An arginine projecting from a helix, beside a largely nonpolar patch, distinguished the binding site on the target, a bacterial NIF system FeS cluster assembly NifU C-terminal domain-containing protein. The binder was an antibody Fv. All structures and binding effects were computed predictions, plausible but never measured.

Target sequence: MFERVEAVIDHLRPALQSDGGDVELVDVNDGIVTLHLLGACSGCPMSTMTLKMGIERAIKQSVPEILEVIAV

Starting design: VH: EVQLVQSGAEVKKPGSSVKVSCKASGYTLSTYGFSWVRQAPGQGLEWMGEIESGIGFTYYAQKFQGRVTITADESTSTAYMELSSLRSEDTAVYYCARDIGFFPEFAYWGQGTLVTVSS VL: NFMLTQPHSVSESPGKTVTISCTRSSGSISSAPVQWYQQRPGSAPTTVIYRNDQRLSGVPDRFSGSIDSSSNSASLTISGLKTEDEADYYCQSYDSSTDDLVFGGGTKLTVL

This is the structural model for those sequences.
Amino acid sequence: MFERVEAVIDHLRPALQSDGGDVELVDVNDGIVTLHLLGACSGCPMSTMTLKMGIERAIKQSVPEILEVIAV
Amino acid sequence: EVQLVQSGAEVKKPGSSVKVSCKASGYTLSTYGFSWVRQAPGQGLEWMGEIESGIGFTYYAQKFQGRVTITADESTSTAYMELSSLRSEDTAVYYCARDIGFFPEFAYWGQGTLVTVSS
Amino acid sequence: NFMLTQPHSVSESPGKTVTISCTRSSGSISSAPVQWYQQRPGSAPTTVIYRNDQRLSGVPDRFSGSIDSSSNSASLTISGLKTEDEADYYCQSYDSSTDDLVFGGGTKLTVL
């Protein structure tokens, strides 16, 4: 499970990094993915929301067993 | 400089198919999401779908499911939209648009391709 | 899908300020980012605002975006109106329940 989710994140990482961000996969447990969003604008909640929504959409399509993605 | 250049206008008969191309330059096609949006004469904008070629996925608006196919060719940096079973209601300008990232928030738009469906 | 409702047209004089509204019919306007696109006659759309209030590079600072949760709407505000601002304006958001994009019906801005 963790490896399958990491593979999806790896494909998205170039786009994240080109916008000055990055992501760390923290945990995959009981259909819940936990991420650290790095370099995201801390004063821009909308940018964080967009990144999480895009990552969640991609993960759910590739790994349909995933129920929710949370960012910490 | 990012540029999206689309194929030329087309005139089609009902029941046929059309394939519109969008050549991207100034970036790697697989890095960002890539959408198709159309606009009928005098009407608003309508999203048709998106390809994220880096992860091999396409997303289709429910309205177009089964009639639209969106593909990408990395070797030519070109995305394609094919719409089948054309009707007069499909007469529109078809735009390609590149996401800011991998979420459909568009940063760049192609010039548009007029597709006219008439008997 | 929810709908995004915009006024059909607005008009204002050069140098003045105009606000174009974009009201969401169901669910919260805050649940997804709102974009604004400008389309001059005969041209492709261009992006002016993304993620509620961020200007795309090269967009003049007289364009601004905002969200109002109490009216469940987004707004595009254009101050110091110029004749070149005359265009159609579309808001756009995302419906996560259907994985679909929703565009507003568009607003024709006339600068008199």

Numbering runs sequentially along each chain rather than by an antibody scheme. Binder residues are labelled heavy-chain or light-chain, and each variant was compared with the parent, the best design up to that point.

## Variant 1

Heavy-chain p.Ile55Leu and p.Phe57Leu altered CDR-H2, where the isoleucine had touched target His11 and Ala58, and the phenylalanine target Gln61 and Ser62. Once both were introduced, the predicted interaction strengthened, and the pair was carried forward. Heavy-chain Leu55 lay against target Val8, His11 and Leu12, and heavy-chain Leu57 against target Ala58 and Gln61. The leucines probably fitted these helices better, although neither was tested alone.

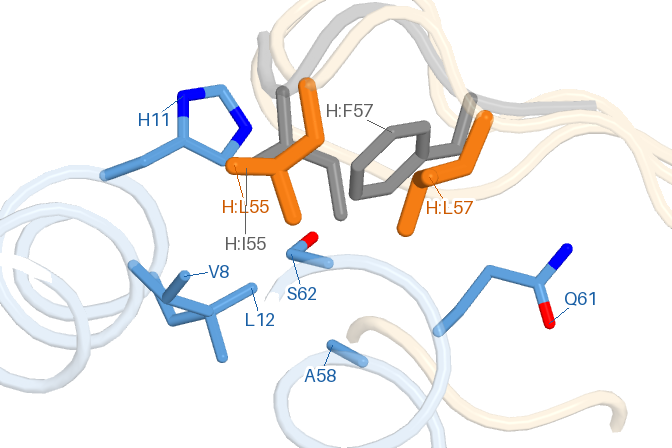
Heavy-chain p.Ile55Leu and p.Phe57Leu near target Val8, His11, Leu12, Ala58 and Gln61, with old side chains gray, new ones orange and target residues blue. Throughout, dashed lines are the polar contacts of just the one model drawn; a bond that most other predictions lack is treated as absent in the text.

## Variant 2

Heavy-chain p.Ser30Val changed a CDR-H1 residue without steady contacts, while heavy-chain p.Phe103Tyr changed a CDR-H3 ring resting on target Thr50, Met53 and Gly54. In terms of predicted binding, this was a step backward from the parent. The valine made no lasting contact, and the tyrosine kept only target Met53. Its hydroxyl may have disturbed a snug fit, but the two effects were not separated.

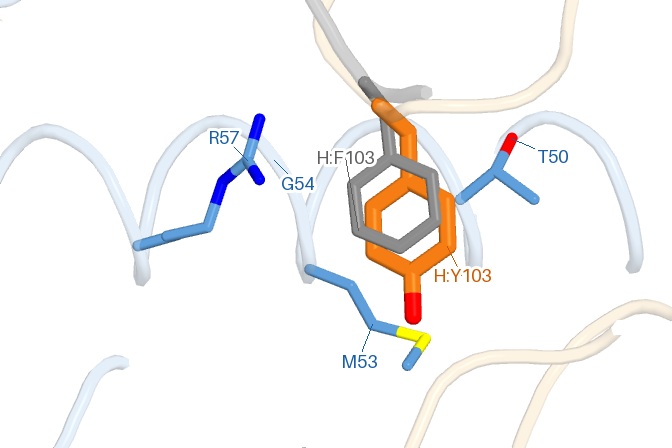
Heavy-chain p.Phe103Tyr with target Thr50, Met53, Gly54 and Arg57.

## Variant 3

Heavy-chain p.Thr31Tyr in CDR-H1 was combined with heavy-chain p.Gly101Leu in CDR-H3. The threonine had touched target Ala15, whereas the glycine had no steady partner. Modelled engagement of the target waned. The tyrosine met target Pro14 and the leucine target Ala15 and Leu51, but heavy-chain Phe102 and Glu105 lost hydrogen bonds to target Arg57 and Thr50, respectively. Either bulkier residue could have displaced CDR-H3.

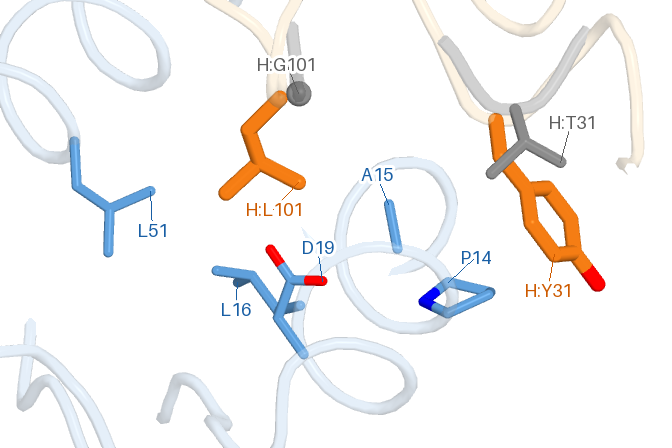
Heavy-chain p.Thr31Tyr and p.Gly101Leu with target Pro14, Ala15, Leu16, Asp19 and Leu51.

## Variant 4

Light-chain p.Arg51Tyr replaced a CDR-L2 arginine that contacted target Met46 and Thr50 and hydrogen-bonded to target Ser47. The model indicated a weaker interface. The tyrosine preserved the packing but bonded to the backbone of target Met46 instead. A flexible arginine may have suited this polar edge better than a rigid ring.

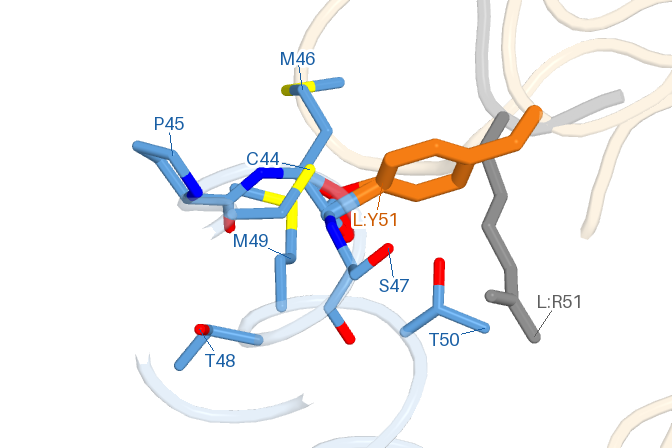
Light-chain p.Arg51Tyr beside the target stretch from Cys44 to Thr50.

## Variant 5

Light-chain p.Tyr94Gln removed a CDR-L3 ring that lay against target Met53. With the parent as the baseline, predicted affinity fell sharply. The complex could not be modelled reliably, leaving the new contacts unknown. Aromatic rings pair well with methionine, and glutamine probably could not supply that surface.

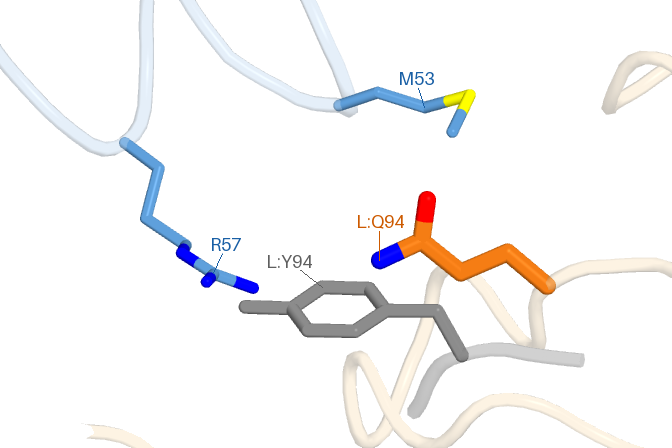
Light-chain p.Tyr94Gln with target Met53 and Arg57.

## Variant 6

Heavy-chain p.Ser30Gly accompanied heavy-chain p.Tyr59Asn. The serine had no stable contact, while the CDR-H2 tyrosine had leaned on target Arg57 and Gln61. Once these mutations were introduced, the computed interaction weakened. The glycine grazed target His11, and the asparagine found no steady partner. Loss of the ring was the likelier cause, though it was not isolated.

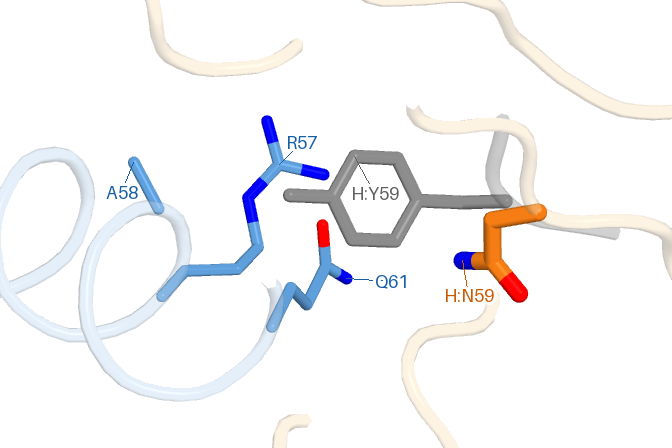
Heavy-chain p.Tyr59Asn with target Arg57, Ala58 and Gln61.

## Variant 7

Heavy-chain p.Gly101His added a side chain where CDR-H3 had made no steady contact. For predicted binding, it was an improvement over the parent and was retained. The histidine nestled against target Ala15, Leu16 and Leu51 and hydrogen-bonded to target Asp19. It apparently filled a nonpolar hollow while satisfying the carboxylate at its rim, which leucine could not do.

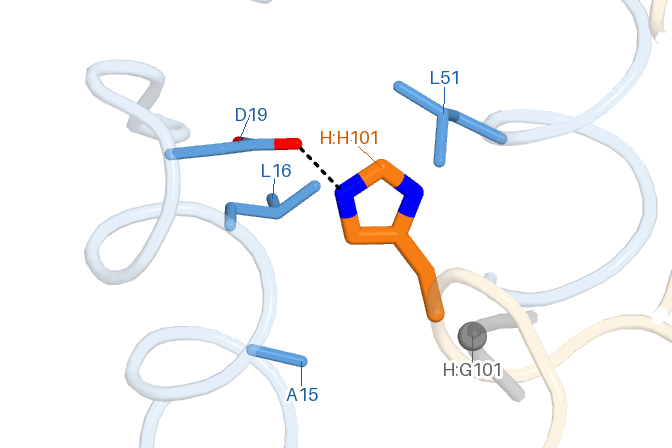
Heavy-chain p.Gly101His with target Ala15, Leu16, Asp19 and Leu51.

## Variant 8

Heavy-chain p.Tyr59Glu put an acid in place of the ring that, in this parent, rested on target Arg57. Predicted engagement waned markedly. The glutamate hydrogen-bonded to target Gln61 rather than pairing with the arginine. Lost packing, perhaps compounded by extra negative charge near heavy-chain Glu50 and Glu52, offered a plausible explanation.

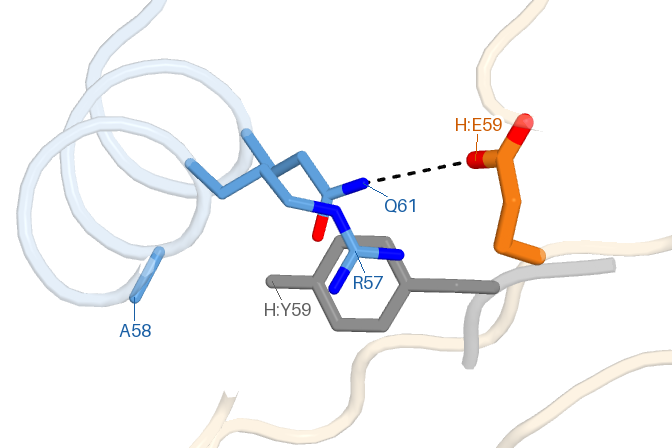
Heavy-chain p.Tyr59Glu with target Arg57, Ala58 and Gln61.

## Variant 9

Heavy-chain p.Glu52Leu replaced one of two CDR-H2 glutamates salt-bridged to target Arg57. According to the model, the interface strengthened, and this variant became the parent. The leucine only brushed target Leu12 and Ala58, and light-chain Pro33 gained contact with target Met53. These contacts explained little. Possibly the second salt bridge had not repaid the cost of stripping water from its carboxylate.

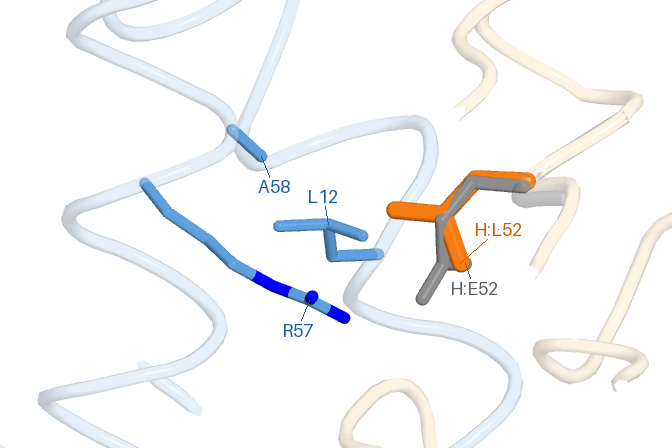
Heavy-chain p.Glu52Leu with target Leu12, Arg57 and Ala58.

## Variant 10

Heavy-chain p.Glu50Arg reversed the charge of the remaining CDR-H2 salt-bridge partner of target Arg57. Relative to the parent, expected affinity dropped steeply. No dependable binding arrangement emerged, probably because attraction had been exchanged for repulsion between two arginines.

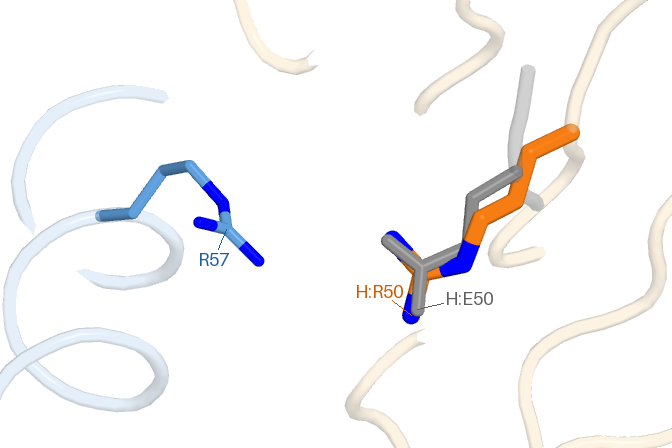
Heavy-chain p.Glu50Arg with target Arg57.

## Variant 11

Heavy-chain p.Tyr32Leu changed a CDR-H1 tyrosine that covered target Ala15 and hydrogen-bonded to target Ser18. With leucine in place, the predicted interaction weakened greatly. The new side chain scarcely reached target Ala15, and neighbouring heavy-chain Thr31 lost contact with target Pro14 and Ala15. The tyrosine's length and hydroxyl seemed to position the loop along this helix.

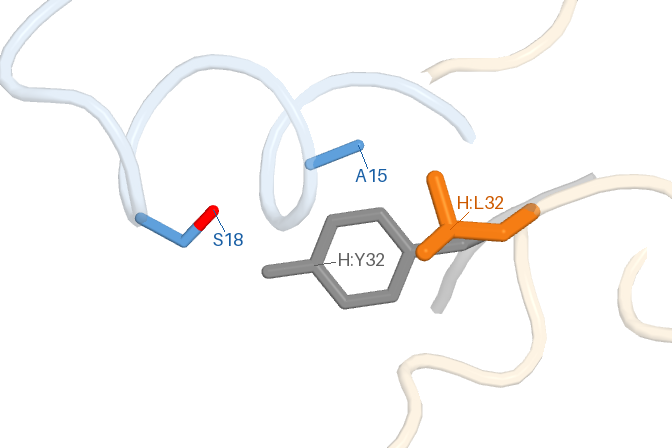
Heavy-chain p.Tyr32Leu with target Ala15 and Ser18.

## Variant 12

Heavy-chain p.Tyr59Ile substituted a branched aliphatic group for the ring on target Arg57. In terms of computed binding, it was a step back. The isoleucine touched target Arg57 and Gln61, but amid other rearrangements heavy-chain Leu55 and Leu57 lost target Leu12 and Ala58, respectively. Hydrophobicity alone apparently could not replace a flat aromatic face.

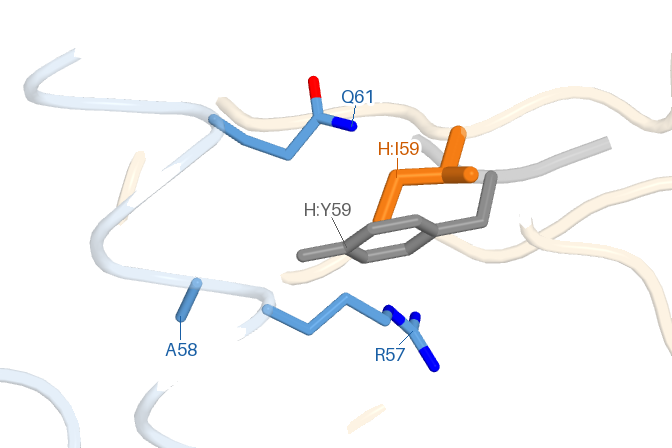
Heavy-chain p.Tyr59Ile with target Arg57, Ala58 and Gln61.

## Variant 13

Light-chain p.Ser31Val altered a CDR-L1 residue in marginal contact with target Met49. Modelled engagement persisted essentially unchanged, and the parent was kept. The valine merely skimmed the same methionine, suggesting a peripheral position.

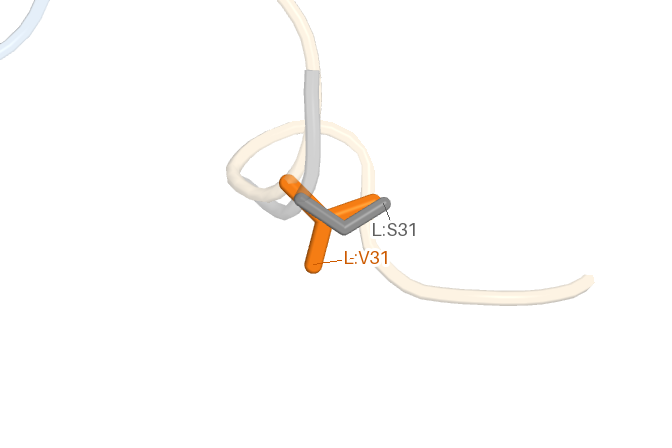
Light-chain p.Ser31Val, with no target residue close enough to be drawn.

## Variant 14

Heavy-chain p.Gly54Lys replaced a CDR-H2 glycine whose backbone hydrogen-bonded to target His11. The model reported a much weaker interface. The lysine made no steady contact, the backbone bond passed to heavy-chain Leu55, and heavy-chain Tyr32 lost its bond to target Ser18. Glycine probably permitted a loop shape or close approach that lysine did not.

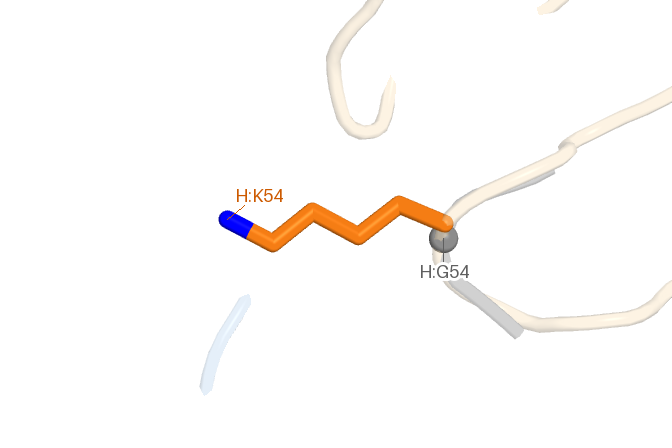
Heavy-chain p.Gly54Lys, with the old binder laid onto the new pose and no target residue near enough to draw.

## Variant 15

Heavy-chain p.Tyr59Gln exchanged the ring against target Arg57 for a neutral amide. Taking the parent as the baseline, it lowered predicted affinity. The glutamine hydrogen-bonded to target Gln61 but no longer touched the arginine. As with glutamate, a polar contact seemed a poor substitute for aromatic packing.

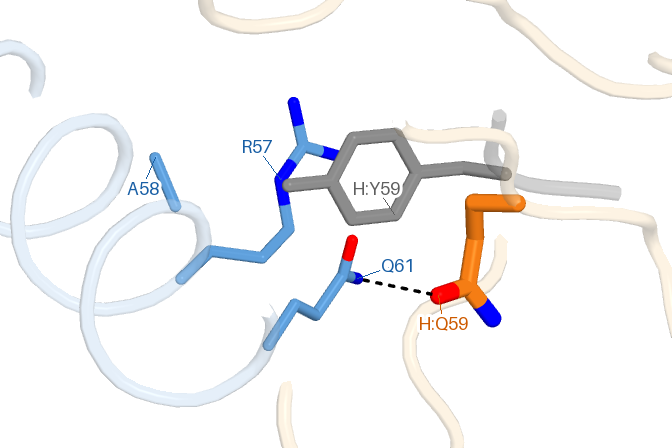
Heavy-chain p.Tyr59Gln with target Arg57, Ala58 and Gln61.

## Variant 16

Heavy-chain p.His101Phe replaced the CDR-H3 histidine that contacted target Ala15, Leu16 and Leu51 and bonded to target Asp19. Once it was introduced, the computed interaction weakened severely. The phenylalanine touched all four residues but could not form the hydrogen bond, probably leaving the carboxylate covered without a polar partner.

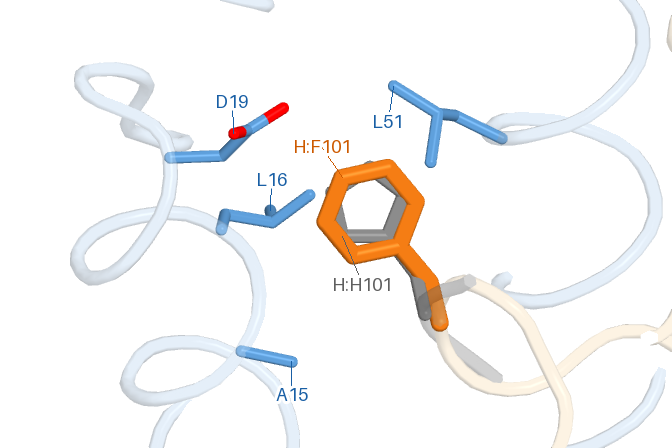
Heavy-chain p.His101Phe with target Ala15, Leu16, Asp19 and Leu51.

## The best design

Variant 9 was the best overall and was predicted to bind far better than the starting design. It carried heavy-chain p.Glu52Leu, p.Ile55Leu, p.Phe57Leu and p.Gly101His, and its interface was modelled with confidence.

Final sequence: VH: EVQLVQSGAEVKKPGSSVKVSCKASGYTLSTYGFSWVRQAPGQGLEWMGEILSGLGLTYYAQKFQGRVTITADESTSTAYMELSSLRSEDTAVYYCARDIHFFPEFAYWGQGTLVTVSS VL: NFMLTQPHSVSESPGKTVTISCTRSSGSISSAPVQWYQQRPGSAPTTVIYRNDQRLSGVPDRFSGSIDSSSNSASLTISGLKTEDEADYYCQSYDSSTDDLVFGGGTKLTVL

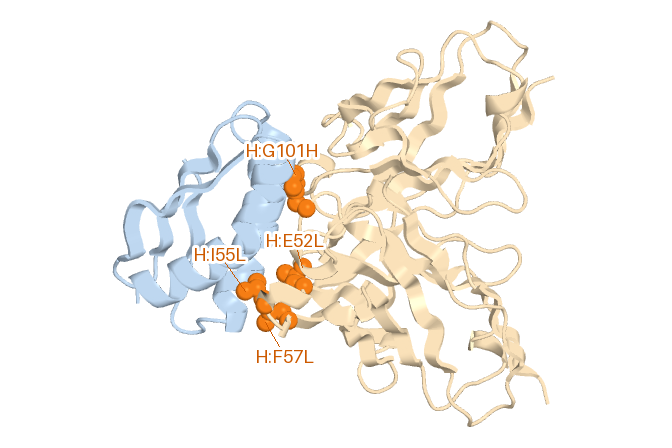
The final complex, with the target pale blue, the binder pale orange and side chains differing from the start as orange spheres.

## What the predictions favored

At the centre of the site, the predictions favored close-fitting CDR-H3 rings. Heavy-chain His101 combined packing with a hydrogen bond to target Asp19. Heavy-chain Phe102, never varied, covered target Leu12, Leu16, Leu51 and Ile55, while heavy-chain Phe103 lay over target Thr50, Met53 and Gly54.

Target Arg57 was best served by an acid at heavy-chain position 50, an aromatic ring at 59, and leucine rather than a second acid at 52. Leucines at heavy-chain positions 55 and 57 were favored as a pair. Support came from heavy-chain Tyr32 and Gly54, which hydrogen-bonded to target Ser18 and His11, and from light-chain Arg51 and Tyr94, which engaged target Ser47 and Met53.

The predictions argued against positive charge at heavy-chain position 50, a long side chain at 54, nonaromatic residues at 32 or 59, and a purely nonpolar ring at 101. They likewise disfavored exchanging light-chain Arg51 for tyrosine or removing the ring of light-chain Tyr94.